The target is a bacterial peptidyl-prolyl cis-trans isomerase: MSIVNANSVISIHYTLRNEEGETLDSSEGQQPLNYLHGAGNIIPGLENALAGLNTGDSFSVTVQPEQGYGELNPDMIQKVPRSAFEGFEGELVAGMPLTASGANGETMNVTIIEVDDEHVTVNGNHPLAGMVLCFSGTVEAVREATSEELEHGHAH

The starting nanobody, numbered sequentially like the target: EVQLVESGGGLVQPGGSLRLSCAASGRTISGYDMGWFRQAPGQEREFVALIESIGGSTDYSDSAKGRFTISRDNAKNTVYLQMNSLKPEDTGVYFCAAKRPVMNRFTYWGQGTQVTVSS

Predicted structure:
Amino acid sequence: MSIVNANSVISIHYTLRNEEGETLDSSEGQQPLNYLHGAGNIIPGLENALAGLNTGDSFSVTVQPEQGYGELNPDMIQKVPRSAFEGFEGELVAGMPLTASGANGETMNVTIIEVDDEHVTVNGNHPLAGMVLCFSGTVEAVREATSEELEHGHAH
Amino acid sequence: EVQLVESGGGLVQPGGSLRLSCAASGRTISGYDMGWFRQAPGQEREFVALIESIGGSTDYSDSAKGRFTISRDNAKNTVYLQMNSLKPEDTGVYFCAAKRPVMNRFTYWGQGTQVTVSS
Repeated sequence: MSIVNANSVISIHYTLRNEEGETLDSSEGQQPLNYLHGAGNIIPGLENALAGLNTGDSFSVTVQPEQGYGELNPDMIQKVPRSAFEGFEGELVAGMPLTASGANGETMNVTIIEVDDEHVTVNGNHPLAGMVLCFSGTVEAVREATSEELEHGHAH
Repeated sequence: EVQLVESGGGLVQPGGSLRLSCAASGRTISGYDMGWFRQAPGQEREFVALIESIGGSTDYSDSAKGRFTISRDNAKNTVYLQMNSLKPEDTGVYFCAAKRPVMNRFTYWGQGTQVTVSS
């Protein structure tokens, strides 16, 4: 019997979709994803949902943002004066990646959401922040981790 | 299985530029987060840059910000690191790495390419 638990290396095939059903990532047509269970090597919502499954089991799990890539941080969505982009050649358009000075004075990578005459609205969140994640798939294999994998904290 | 091969390293004077390439094989990189790490002699491997597969966002270490740019060309299955304004502190072996977005750790690693910045 091969049960997903701590100190096991798990192989899964999966498809990740958003709530609208759009595929964001999938292992289909590729090698299964391998990971050391119980070591925090995959997002917590998926790891928790896979615990206790057996080889051959199917899964369908909805992961809320706090157990995925995090909740949207509104402090990372900011209206910034266009003067903060002095020296930028060309047009500022929505969807454009940029380096900007944040409210803390540090530079950061952001994506433009909106541009108007006086301001640029930028988003510094992870692209999947605030997103509900829908995983489906199958546990392909479960094996005991080697002592080296346990010592290193990840599958080889 | 993803296999990664770095190239483009070499000897360069301070203030110079290099462009590193990471050619991937076995799988397309379009579904992978890609990163660059470096290791100086006697030091631990350190993060340099990340480009995510979903959304295409990038992240950089403090030492790389403003000088280095990571990019990807999914059609050529290749990731690049453009390194400008190089300093002796940038000397080290540069590794390309890949992971699935769901992973919290990089799982595939190249063998590295040497970058030496000295007069």

All structures and outcomes here are computational predictions, not measurements.

## Trial 1: Positions 59 and 101

What happens when the binder takes p.Asp59Leu in CDR2 and p.Pro101Glu in CDR3? Predicted affinity is far lower. Originally, Asp59 only grazes target Asn109, while Pro101 rests against target Asp25 and hydrogen-bonds through its backbone to target Tyr69. The variant yields no reliable pose, so its contacts are unknown and neither mutation can be singled out.

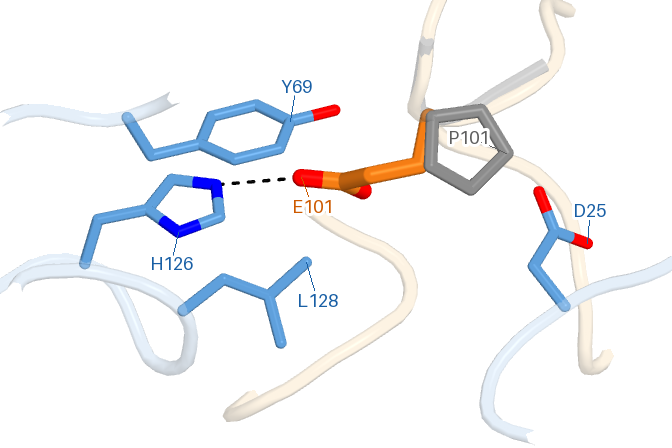
The binder's p.Pro101Glu near target Asp25 and Tyr69, with the old side chain gray, the new one orange and target residues blue. Each close-up shows one of several predicted models, with close polar atoms joined by dashes; the description keeps to bonds found in a majority of the models.

## Trial 2: Positions 54 and 102

How do the conservative swaps p.Ile54Val and p.Val102Leu fare? The pair underperforms in silico. In CDR2, the shorter Val54 keeps target Leu128 but trades Leu24 for Pro127. In CDR3, Leu102 retains target Leu33 and Phe135, and reaches Tyr14, Ile42 and Leu46 while giving up packing against Ile43. Touching more hydrophobic residues does not guarantee a better fit.

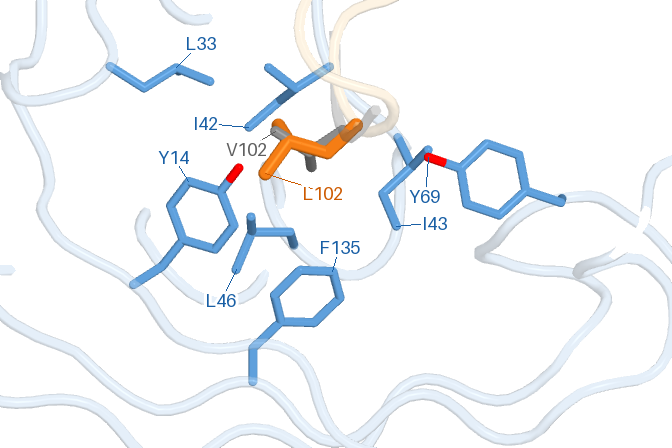
The binder's p.Val102Leu among target Tyr14, Leu33, Ile43 and Phe135.

## Trial 3: Position 59

What does p.Asp59Tyr do alone? This binder is predicted to bind worse. Where aspartate skims target Asn109, tyrosine also brushes His126 and Pro127, without settling against any of them. The ring may add bulk for little return, though these faint contacts do not really explain the loss.

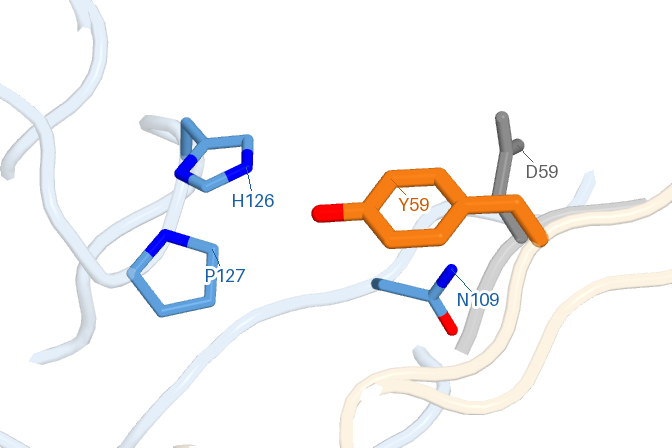
The binder's p.Asp59Tyr beside target Asn109, His126 and Pro127.

## Trial 4: Positions 55 and 101

What comes of combining p.Gly55Leu with p.Pro101Arg? Together they are predicted to be very harmful. Beforehand, binder Gly55 lies just within reach of target Pro127, and binder Pro101 meets target Asp25 and Tyr69. Replacing glycine or proline can alter a loop's shape, but with no trustworthy pose the cause stays open.

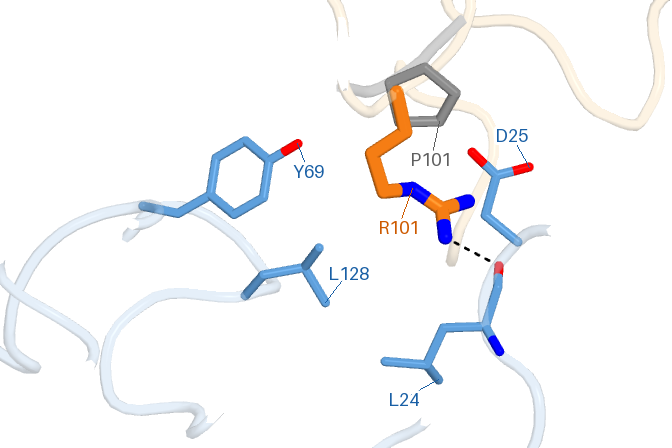
The binder's p.Pro101Arg near target Leu24, Asp25, Tyr69 and Leu128.

## Trial 5: Position 52

What does the charge reversal p.Glu52Arg in CDR2 bring? It outperforms the starting design in silico and becomes the running best. Like the glutamate, Arg52 hydrogen-bonds to target His126 and lies against it, but it also covers Pro127. That extra reach plausibly helps, and a positive charge may suit this generally acidic target.

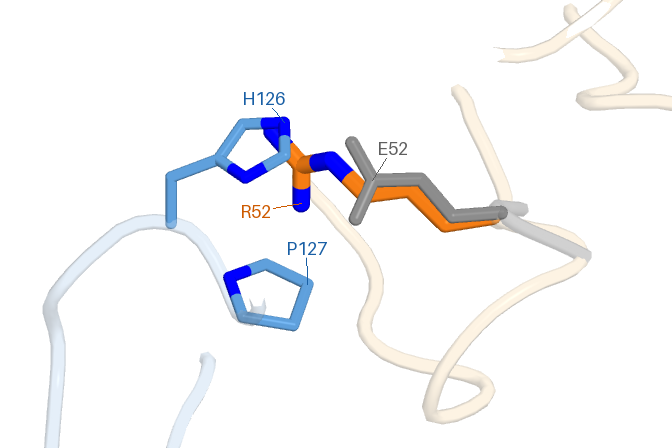
The binder's p.Glu52Arg with target His126 and Pro127.

## Trial 6: Positions 100 and 102

How does CDR3 respond to p.Arg100Pro with p.Val102Thr? The variant is predicted to bind much worse. In the running best, Arg100 forms a salt bridge with target Asp25 and hydrogen bonds to Tyr14, Gln30 and the Ser26 backbone, while Val102 nestles among target Leu33, Ile43 and Phe135. No dependable pose emerges. Proline cannot supply those polar interactions, and threonine brings a hydroxyl to an oily site, so either could be responsible.

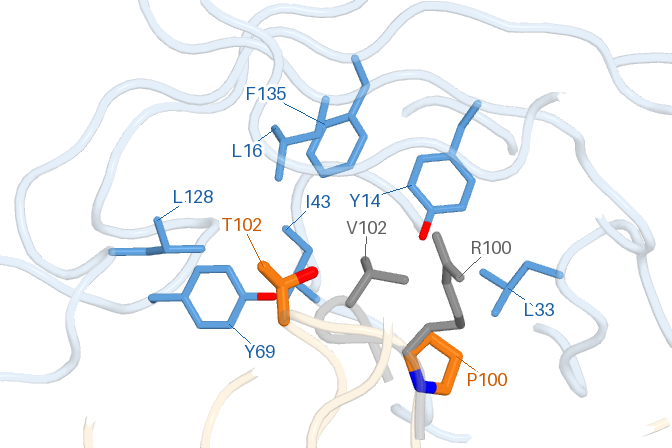
The binder's p.Arg100Pro and p.Val102Thr, overlaid on the earlier design's pose, near target Tyr14, Leu33, Ile43 and Phe135.

## Trial 7: Positions 100 and 104

And what about p.Arg100Lys with p.Asn104Thr, both in CDR3? Predicted affinity is higher, and both carry forward into the running best. Lys100 drops the hydrogen bond to target Tyr14 but preserves the links to Asp25, Ser26 and Gln30. Thr104 still hugs the target's Gly40 to Ile42 loop, its side chain now bonding to the backbone of Gly40 and Asn41 instead of Gly40 and Ile42. The compact hydroxyl may suit that loop, but the credit cannot be divided.

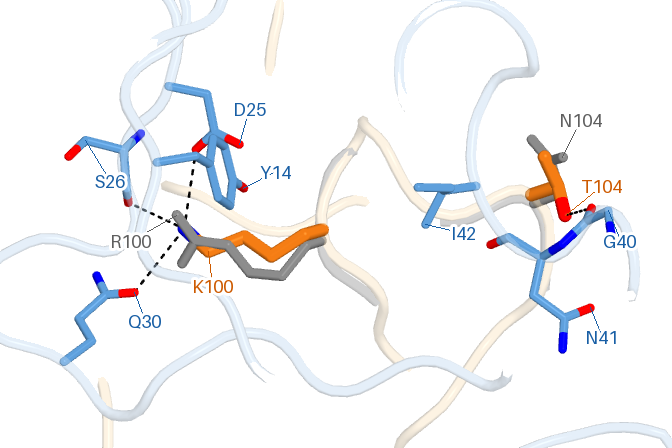
The binder's p.Arg100Lys and p.Asn104Thr with target Asp25, Ser26, Gln30, Gly40 and Asn41.

## Trial 8: Position 31

Does p.Gly31Glu in CDR1 make a difference? It is predicted to be harmless but no help, and is not kept. Glycine only brushes target Asp25, whereas glutamate hydrogen-bonds to target Gln30, and binder Val102 picks up target Tyr14. The new bond may merely replace one with water.

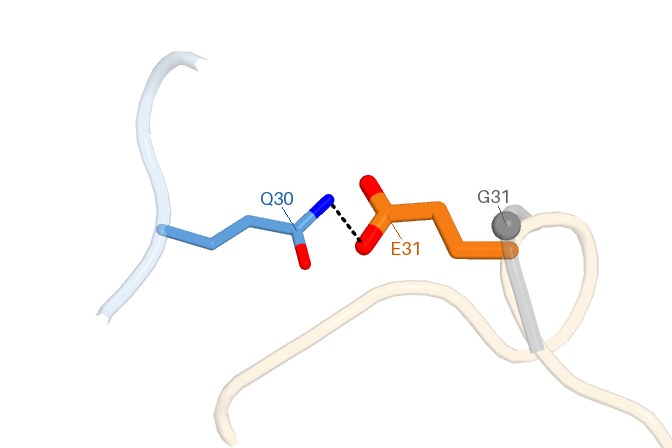
The binder's p.Gly31Glu beside target Gln30.

## Trial 9: Positions 27 and 54

Where do p.Arg27Lys in CDR1 and p.Ile54Val in CDR2 leave the design? It underperforms the running best in silico. Lys27 keeps target Gln30 but lets go of Gln31, and Val54 keeps target Leu128 but loses Leu24. Both variants containing Val54 give up Leu24 and fall behind, suggesting that isoleucine's extra carbon matters, although valine is never tested alone.

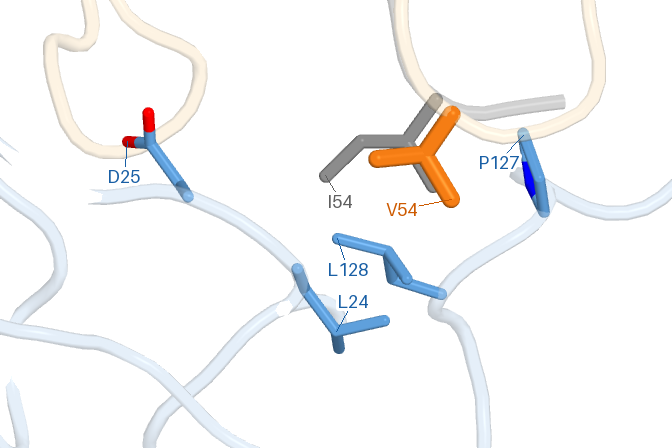
The binder's p.Ile54Val near target Leu24, Pro127 and Leu128.

## Trial 10: Positions 58 and 101

What if p.Pro101Glu is paired with p.Thr58Leu in CDR2? Predicted affinity is about the same, so the running best stands. Leu58 forfeits threonine's hydrogen bond to target Asn109. Glu101 leaves target Asp25, keeps the backbone bond to Tyr69, and leans on Tyr69 and His126. It also hydrogen-bonds to His126, against which binder Arg52 stops packing. Gains and losses may cancel. Glutamate is evidently tolerable here, so the first trial's result may reflect Leu59 or the different background.

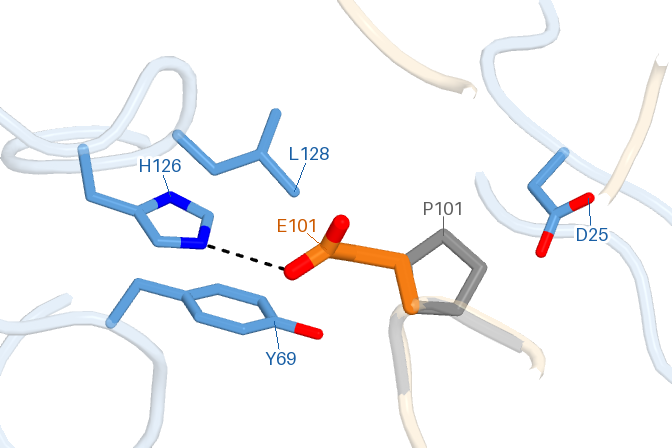
The binder's p.Pro101Glu among target Asp25, Tyr69, His126 and Leu128.

## Trial 11: Positions 27 and 55

What follows from p.Arg27Ala in CDR1 plus p.Gly55Tyr in CDR2? The design is predicted to bind better, and both mutations join the running best. Ala27 gives up arginine's contacts with target Gln30 and Gln31. Tyr55, replacing a glycine that scarcely reaches target Pro127, lays its ring against Leu24 and Leu128, the patch binder Ile54 also uses. Covering these leucines is the likelier source of the gain, though neither mutation is isolated.

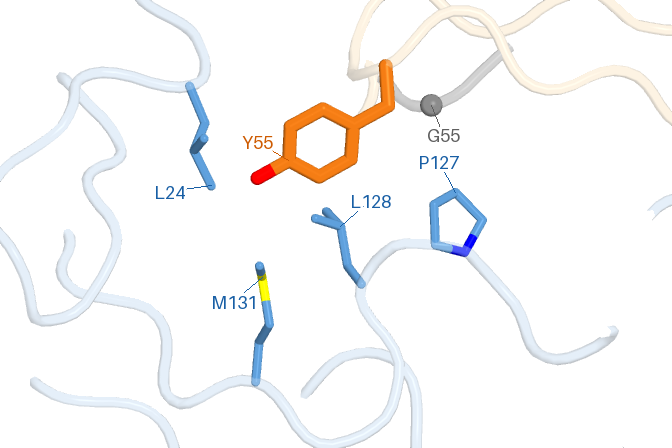
The binder's p.Gly55Tyr with target Leu24, Pro127, Leu128 and Met131.

## Trial 12: Position 104

How does p.Thr104Val, swapping a hydroxyl for a methyl, turn out? It is predicted to be harmful. Binder Val104 still sits against target Asn41 and Ile42 and keeps the main-chain bond with Asn41, but the side-chain hydrogen bonds to the Gly40 and Asn41 backbone vanish. With shape nearly unchanged, losing these bonds with nothing in return probably explains the drop.

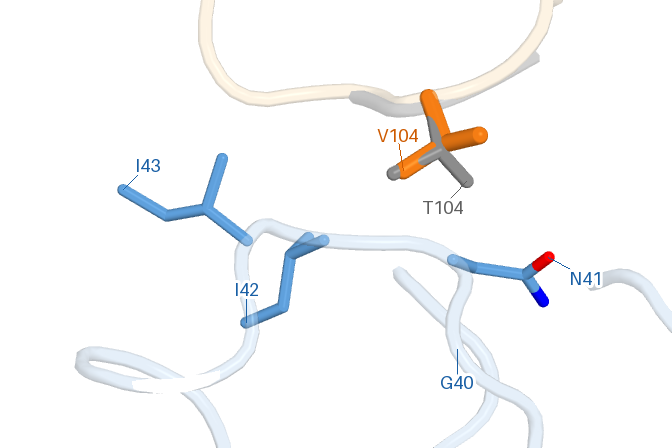
The binder's p.Thr104Val beside target Gly40, Asn41 and Ile42.

## Trial 13: Positions 100 and 105

What do p.Lys100Gly and p.Arg105Asn do in CDR3? Predicted affinity is much lower. Gly100 loses lysine's whole network with target Asp25, Ser26, Gln30 and Leu33. Asn105 hydrogen-bonds to target Asn41, where arginine lay against Asn41 and His154. Binder Val102 also shifts, gaining target Tyr14 but losing its Ile43 packing and Tyr69 bond. Removing the charged anchor at 100 seems the main cause, and may unsettle the loop.

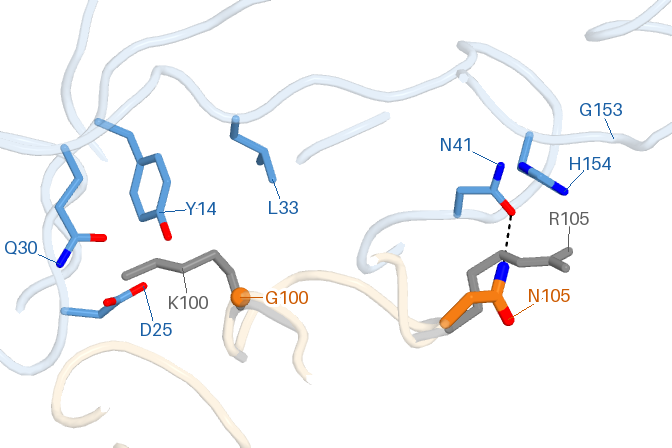
The binder's p.Lys100Gly and p.Arg105Asn near target Asp25, Gln30, Asn41 and His154.

## Trial 14: Positions 58 and 102

How does p.Thr58Arg with p.Val102Ile compare? It roughly matches the running best in silico and is not adopted. Arg58 only grazes target Asn109, losing the backbone hydrogen bond Thr58 makes there. Ile102 retains target Leu33, Phe135 and the main-chain bond with Ile43, and adds Tyr14, but sheds the Tyr69 bond and packing against Ile42 and Ile43. The site appears to accept a slightly larger hydrophobe without clear benefit.

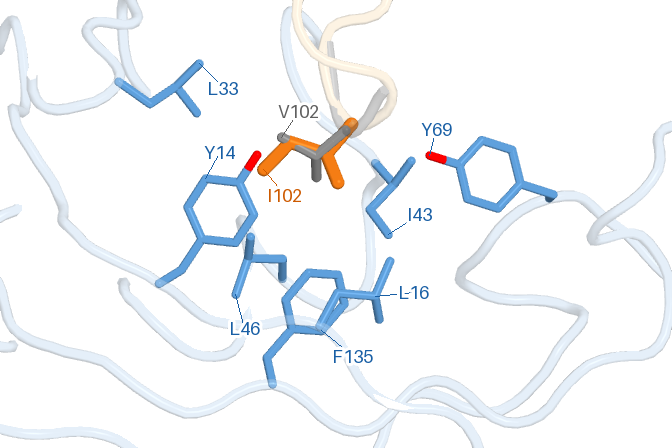
The binder's p.Val102Ile among target Tyr14, Leu33, Ile43 and Phe135.

## Trial 15: Positions 52 and 101

What is the effect of p.Arg52Ile alongside p.Pro101His? The combination underperforms by a wide margin in silico. Ile52 keeps target Pro127 but loses His126 entirely. His101 trades packing against target Asp25 for Tyr69 and Leu128, and neighboring binder Val102 loses its Tyr69 bond. New contacts elsewhere, binder Tyr60 with target Asn109 and Val102 with target Tyr14, do not compensate. Losing the His126 hydrogen bond probably hurts, though the histidine may also disturb CDR3.

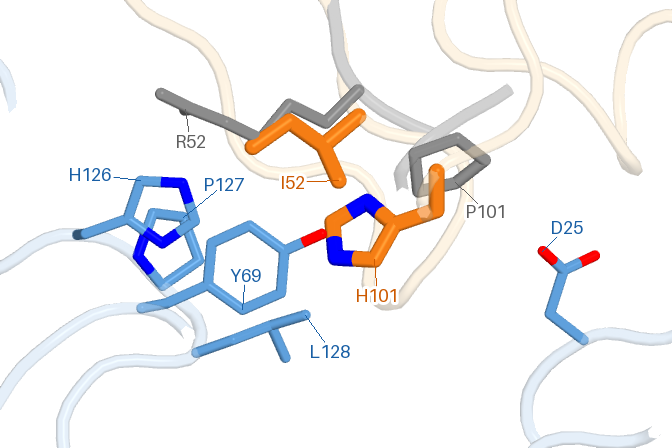
The binder's p.Arg52Ile and p.Pro101His with target Asp25, Tyr69, His126, Pro127 and Leu128.

## Trial 16: Positions 104 and 105

What results from p.Thr104Leu with p.Arg105Glu? Predicted affinity is essentially unchanged, and neither is kept. Binder Glu105 abandons target Asn41 and His154, suggesting that arginine's contacts there are dispensable. Leu104, like valine, lacks threonine's side-chain hydrogen bonds, but it extends to target Ile43. That added packing may make up the difference.

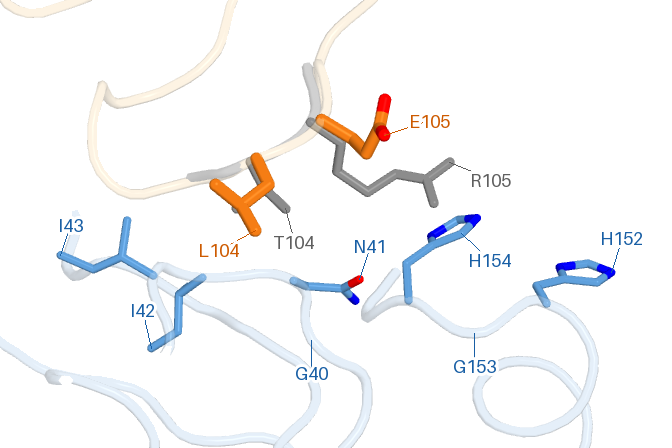
The binder's p.Thr104Leu and p.Arg105Glu near target Asn41, Ile42, Ile43 and His154.

## What this target wants

The overall best comes from trial 11. It carries p.Arg27Ala, p.Glu52Arg, p.Gly55Tyr, p.Arg100Lys and p.Asn104Thr, and is predicted to bind far better than the start, with a confidently modelled interface.

Its sequence is: EVQLVESGGGLVQPGGSLRLSCAASGATISGYDMGWFRQAPGQEREFVALIRSIYGSTDYSDSAKGRFTISRDNAKNTVYLQMNSLKPEDTGVYFCAAKKPVMTRFTYWGQGTQVTVSS

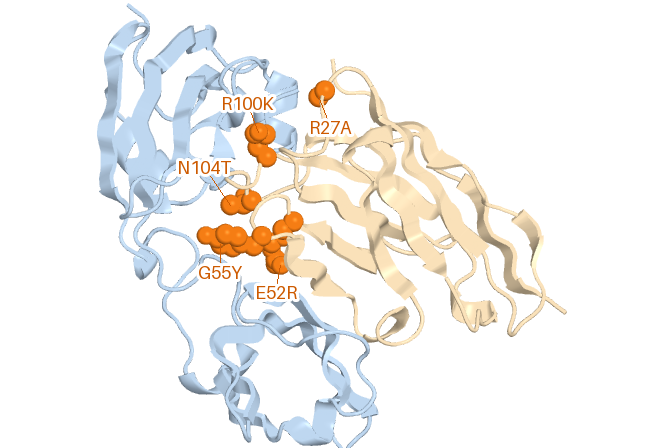
The whole final complex, with the target pale blue, the binder pale orange and side chains that differ from the start as orange spheres.

In the binder's CDR3, the predictions favor a positive side chain at 100 facing target Asp25, and a compact hydrophobe at 102 among target Leu33, Ile43 and Phe135. Binder Met103, never varied, rests against target Leu33, Tyr35, Asn41 and Ile42. Position 104 suits threonine, which bonds to the target's Gly40 and Asn41 backbone, though leucine seems tolerated. Proline remains the safest choice at 101.

In CDR2, they favor arginine at 52 for target His126 and Pro127, with isoleucine at 54 and tyrosine at 55 covering target Leu24 and Leu128. Binder positions 27, 31, 58 and 105 appear more forgiving.

The predictions argue against tyrosine at binder position 59 and valine at 104. On evidence from paired mutations, they also discourage removing the charge at 100, shortening Ile54, or making 52 nonpolar.